The target was L-fuculose-phosphate aldolase from Bacillota: MLMIEERKKIVEFGKKLITEGLTTGTGGNISIVDREKGYFAISPSGIDYFETEIEDIVIMDLEGNVVEGKRKPSSEFEMHRLIYLNREESGAVVHCHSTFATVLACNRMDLPASNYIIADAGGKDIKCAEYATFGTREIGEKAVEAMVGRRACLQANHGQITFGKTLESAFNLAKTVEQLSKIHVFASACGKPVIIDDEEVENIVHRFQNYGQSTKEEQ

The starting binder was a 120-residue nanobody: QVQLVESGGGVVQPGRSLRLSCAASGFTFRFYAMGWYRQAPGKQRELVASIGSLGTKINYADSVKGRFTISRDNSKNTMYLQMNSLKPEDTAVYYCATLNGGGNRKADYWGQGTQVTVSS

Modelled complex:
């Protein structure tokens, strides 16, 4: 069985998509790449996250062929594959239908720097990718285009997608995108959000390079 | 706009070689598997060779295996078909096409074609 540890993580984090309120039903999908073997493990199409087992995870190559698995892969595997082909630093991809990210996506709005934590996505904004039909290669092409210089985008009338070096990183960014979207929606409802200027966001991006557990060396 | 432009066709004697090129524009070439098809007069278009988006998955029709070599250069957005030991049976219009990935091998977009004629 290929990629056993990656399969276990996908099963675990699929449940977390539901329990942490990032999607409902069978919406969303998760993948992890093994670049040495040229494979990625991806969640199956249309299976309940709490009924998904490690053998339900599908292994694909980076050419888009199924290598191992009894299930159909997520119908949206192309956007995962294209991210892996376009961003060599990517190790995992998370797609979800989180409510507030989707609200902005339905208005086809970019998410601006209404909150400083947006810098975690790599820059001053999170763009909304142009509309494309779900499950097509085109939705992946639009997502890749929208993610230039970023680790996240919104997807018109659909949801959001993130990537990270690890599944933990990609998943945490999906939570951050949802939180930022919620803040922006409510700030807009209460008043007019004051957007952090580009120079300050760049400063914050730089500061985040030294944030967190990298300080085991005491700074 | 997706554009695929074939070149390198011509008239040659049996046993000689030709190299076809397919220049691609209007899309992200490295995301697409590609194929060479050919169509002889009165026959259906047939897949001759295919190559994955990364150039690592290559397939040939039995009729050309060992004689033809498909390749691609993603930095130049170009696919190639080296045709050696040409036979009169290879006479056809040769088309490049984008393919769906995996085992499906359905062509999405087509070039205009280039004529290859092998005659004694």

Residues are numbered sequentially along each chain, not by an antibody scheme. All structures and binding outcomes here are predictions, with no measurements behind them.

The target site comprised a loop around Glu63 and a helical surface bearing Arg81, Leu82, Leu85, Asn86, Arg137 and Glu141. In the starting binder, CDR2 lay along the loop. Arg30, Phe31 and Tyr32 of CDR1 met the helices, and the backbone of Leu99 in CDR3 hydrogen-bonded to target Arg137. Each design was made from, and compared with, the best one so far, called the working design.

## Design 1: Gly52Tyr

Binding was evaluated for Gly52Tyr in CDR2, which was predicted to hurt it. The glycine had only grazed target Glu63, and the tyrosine variant could not be placed reliably. There may have been too little room for a ring, and glycine was retained.

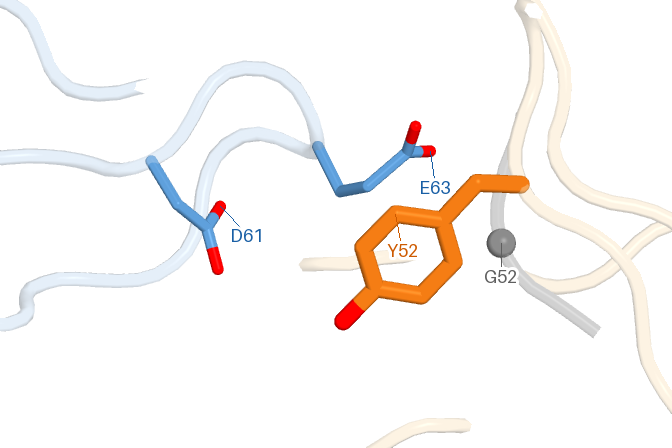
Gly52Tyr near target Asp61 and Glu63, with the old side chain gray, the new one orange and target residues blue. These views use one predicted model apiece and draw its polar contacts as dashes; the discussion ignores those that don't recur across predictions.

## Design 2: Thr56Lys

The CDR2 variant Thr56Lys was predicted to be strongly affinity-enhancing and became the working design. Binder Thr56 and Ser53 had offered side-chain hydrogen bonds to target Glu63. These gave way to backbone bonds from binder residues 55, 56 and 57. The lysine formed no salt bridge, so the gain probably came from a better backbone fit around the glutamate.

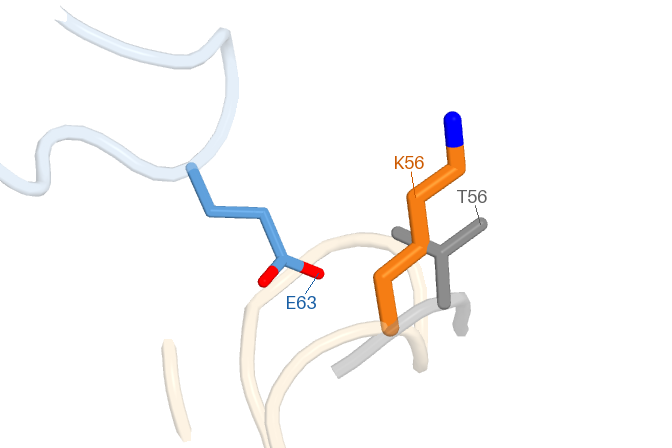
Thr56Lys beside target Glu63.

## Design 3: Lys57Thr/Gly101Thr

In the Lys57Thr/Gly101Thr variant, modelled binding was stronger than in the working design, and both mutations were carried forward. In CDR2, Thr57 kept the backbone bond to target Glu63 and added hydrogen bonds to Glu63 and Asn65. In CDR3, Gly101 had scarcely reached the target, whereas Thr101 rested against target Gly64, Phe77 and Glu78 and hydrogen-bonded to Glu78, Arg81 and Arg137. Threonine's methyl and hydroxyl groups suit such a mixed surface, although neither mutation could be credited alone.

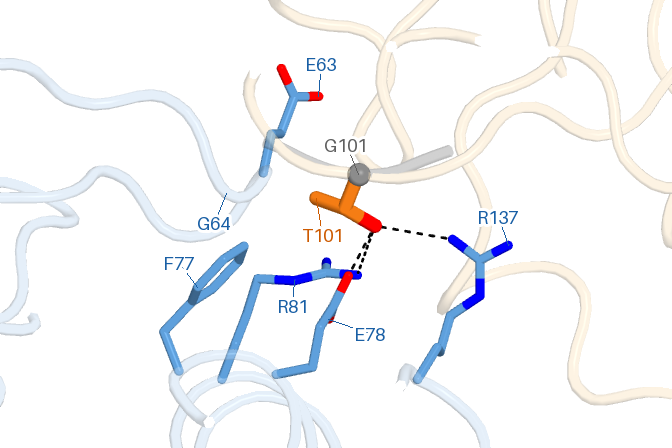
Gly101Thr among target Glu63, Gly64, Phe77, Glu78, Arg81 and Arg137.

## Design 4: Thr57Ser

Where Thr57Ser was made, predicted affinity was about preserved, and the working design kept threonine. Serine retained the backbone bond to target Glu63 but lost the side-chain bonds to Glu63 and Asn65. Those bonds therefore seemed to contribute little.

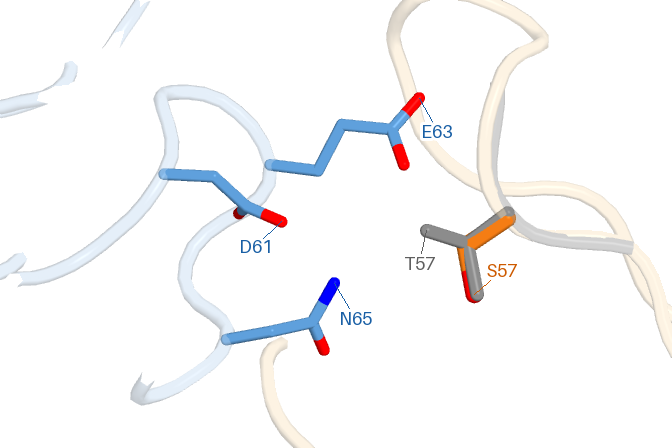
Thr57Ser near target Asp61, Glu63 and Asn65.

## Design 5: Phe31Lys

On evaluation, Phe31Lys in CDR1 greatly hurt computed binding. The phenylalanine had lain against target Leu82, Leu85, Asn86 and Glu141, with its backbone bonded to Arg81. The lysine variant gave no dependable structure and was set aside. A flexible, charged chain was presumably a poor substitute for a ring covering leucines.

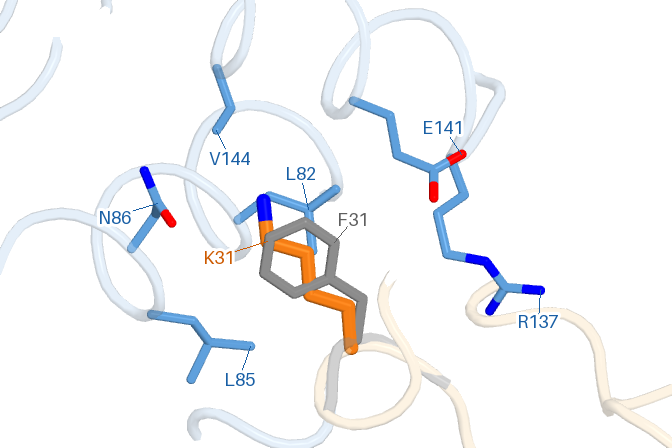
Phe31Lys laid onto the earlier design's pose, near target Leu82, Leu85, Asn86 and Glu141.

## Design 6: Tyr32Glu

The CDR1 variant Tyr32Glu was predicted to be sharply affinity-lowering. Tyrosine had packed against target Arg137 and Glu141 and hydrogen-bonded to the latter. Glutamate formed a salt bridge with Arg137 but brought its negative charge close to Glu141. Binder Phe31 gained a backbone bond to Arg137 while Leu99 lost its own, and Thr101 lost packing against target Gly64 and Phe77. Repulsion and lost packing apparently outweighed the new bridge, and tyrosine stayed.

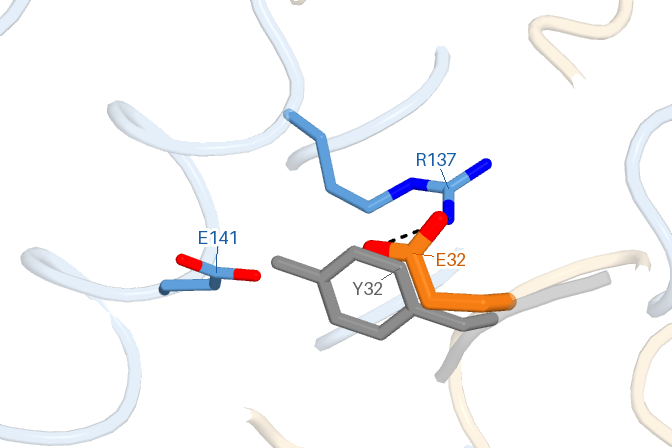
Tyr32Glu beside target Arg137 and Glu141.

## Design 7: Leu54Arg

In the Leu54Arg variant, predicted binding was far weaker than in the working design, which was retained. This CDR2 leucine had nestled against target Leu62, Glu63 and Leu85, with a backbone bond to Glu63. With arginine, the binder's placement was uncertain, plausibly because a long, charged side chain did not suit this largely nonpolar spot.

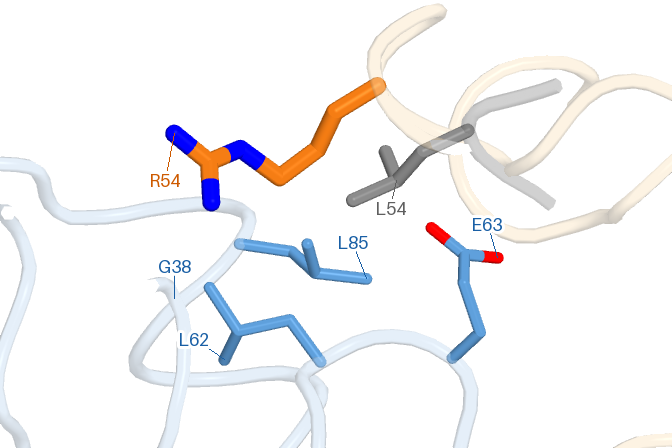
Leu54Arg near target Leu62, Glu63 and Leu85.

## Design 8: Phe31Tyr

With Phe31Tyr, computed affinity slipped, and the mutation was dropped. Tyrosine kept most of phenylalanine's contacts but exchanged packing against target Asn86 for a hydrogen bond, and binder Arg30 gained a bond to the backbone of target Leu85. In CDR3, however, Thr101 lost packing against target Gly64 and Glu78, and binder Asp108 lost a salt bridge with target Arg137. Accommodating the hydroxyl may have shifted the binder at CDR3's expense.

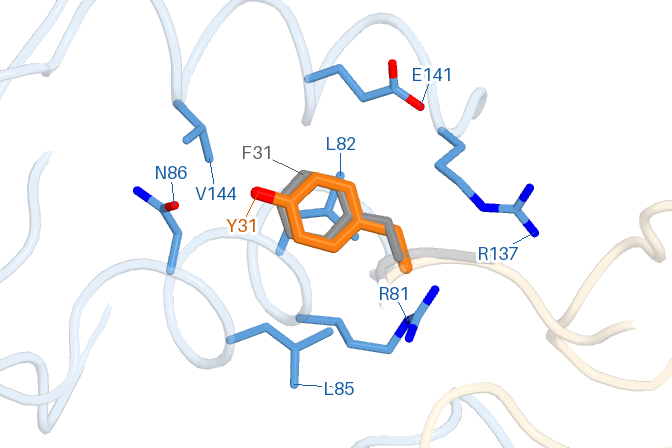
Phe31Tyr among target Arg81, Leu82, Leu85, Asn86 and Glu141.

## Design 9: Asp108Glu

Binding was evaluated for Asp108Glu in CDR3, which was predicted to help, and the variant became the working design. Both acids formed a salt bridge with target Arg137, so the contacts alone did not explain the gain. The longer glutamate may have reached the arginine with less strain.

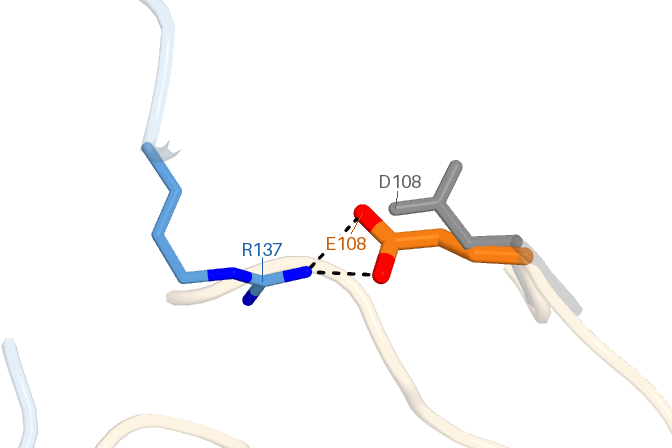
Asp108Glu beside target Arg137.

## Design 10: Phe31Leu

Variant Phe31Leu was modelled as strongly affinity-lowering and was not kept. Leucine preserved the backbone bond to target Arg81 and the packing against Leu82 and Leu85, but no longer covered Asn86 or Glu141. Hydrophobicity alone seemed insufficient without the breadth of the ring.

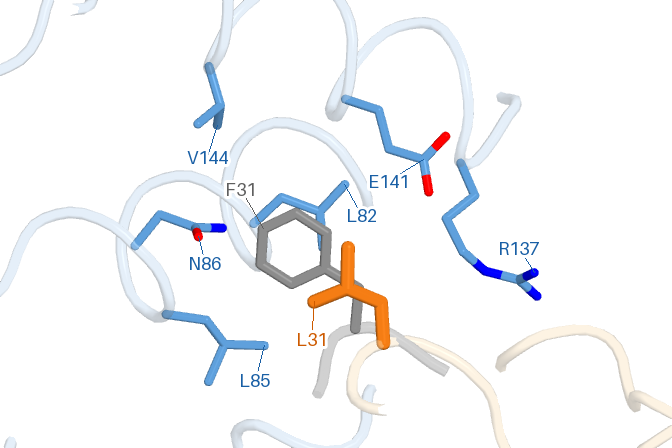
Phe31Leu near target Leu82, Leu85, Asn86 and Glu141.

## Design 11: Leu54Tyr/Leu99Lys

The Leu54Tyr/Leu99Lys variant was expected to bind far more weakly than the working design, and both leucines stayed. Leu54 had packed between the target's loop and Leu85, while Leu99 had bonded to target Arg137 through its backbone. No trustworthy pose emerged for the variant. Bulk at position 54, a positive charge near the arginine, or both could have been responsible.

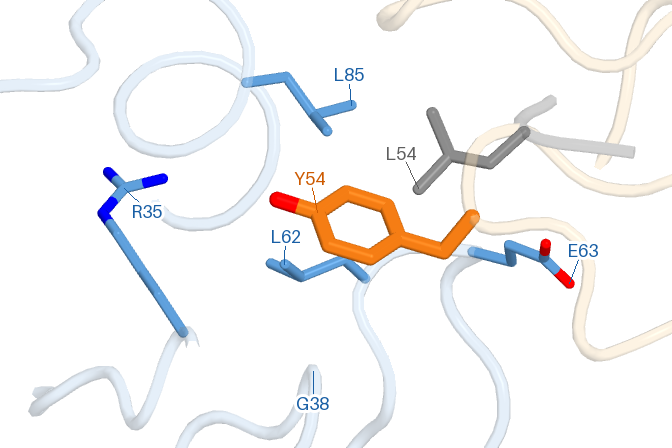
Leu54Tyr near target Leu62, Glu63 and Leu85.

## Design 12: Leu54Asp/Gly102Ser

Where Leu54Asp/Gly102Ser was introduced, predicted affinity fell steeply, and neither mutation was kept. Gly102 in CDR3 had only brushed target Gly64 and Asn65, and the variant's contacts could not be assigned with confidence. Aspartate at 54 would replace nonpolar packing with a like charge near target Glu63, a likely penalty that could not be separated from any effect of the serine.

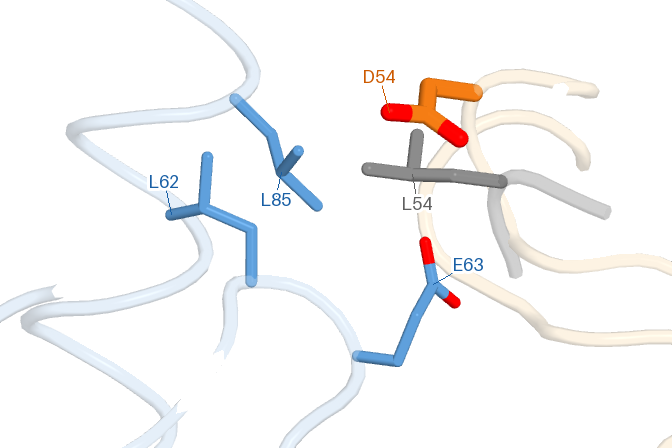
Leu54Asp near target Leu62, Glu63 and Leu85.

## Design 13: Tyr32Phe/Gly52Asp

Evaluated together, Tyr32Phe/Gly52Asp greatly hurt predicted binding, and the pair was discarded. The complex was too uncertain to interpret. Phenylalanine lacks the hydroxyl with which Tyr32 had bonded to target Glu141, and aspartate would put an acid where Gly52 had skirted target Glu63. Either could have contributed.

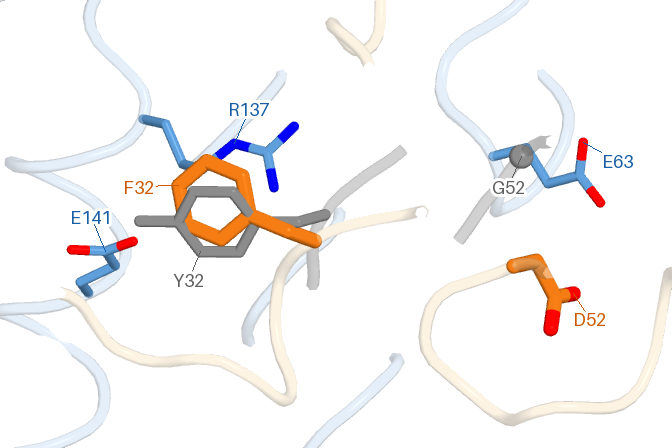
Tyr32Phe/Gly52Asp with target Glu63, Arg137 and Glu141.

## Design 14: Ser53Gly

The CDR2 variant Ser53Gly was predicted to be roughly affinity-preserving, and the working design was unchanged. Serine had made a backbone bond to target Glu63 and a hydrogen bond to Arg81. Glycine made only marginal contact with Glu63, and binder Phe31 lost its packing against target Asn86. The contacts did not explain why these losses cost so little.

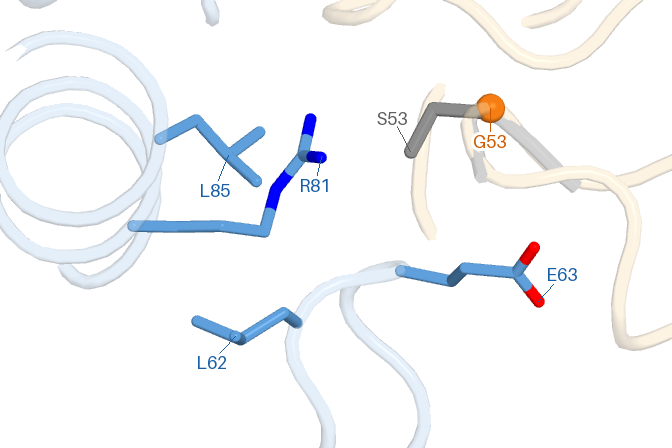
Ser53Gly near target Leu62, Glu63, Arg81 and Leu85.

## Design 15: Tyr32Trp/Gly102Ser

In the Tyr32Trp/Gly102Ser variant, modelled binding was far weaker than in the working design, and neither mutation was adopted. Tryptophan still lay against target Arg137 but lost tyrosine's packing and hydrogen bond with Glu141. Binder Ser102 merely skimmed target Phe77 and Glu78, while its neighbor Thr101 lost packing against both and against Gly64. The loss could not be assigned to one mutation.

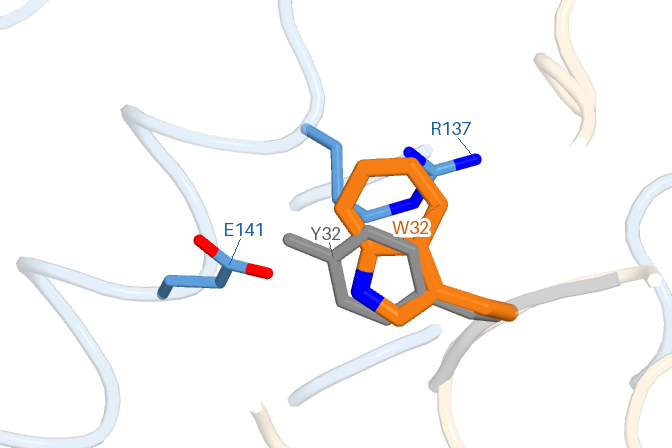
Tyr32Trp beside target Arg137 and Glu141.

## The final design

The best of the series was Design 9, carrying Thr56Lys/Lys57Thr/Gly101Thr/Asp108Glu and predicted to bind far better than the start: QVQLVESGGGVVQPGRSLRLSCAASGFTFRFYAMGWYRQAPGKQRELVASIGSLGKTINYADSVKGRFTISRDNSKNTMYLQMNSLKPEDTAVYYCATLNTGGNRKAEYWGQGTQVTVSS

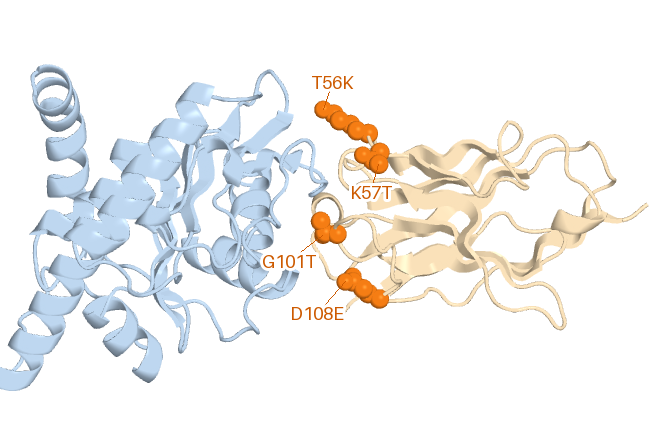
The whole final complex, with the target pale blue, the binder pale orange and side chains that differ from the start as orange spheres.

Against this target, the predictions favored closely fitted packing from binder Phe31 and Leu54 over the target's leucines, with Tyr32 spanning target Arg137 and Glu141. They also favored a CDR2 backbone hydrogen-bonded around target Glu63, as seen with Lys56, while positions 53 and 57 tolerated smaller residues. In CDR3, they preferred glutamate to aspartate at 108, opposite target Arg137, and a small hydroxyl-bearing threonine at 101, although that was introduced only together with Thr57.

The predictions disfavored a charged, smaller or hydroxylated side chain at binder position 31, an acid at 32, a bulky ring at 52 and arginine at 54. Other replacements at 32, 52 and 54, along with Lys99 and Ser102, appeared only in unfavorable pairs, so the case against each is less certain.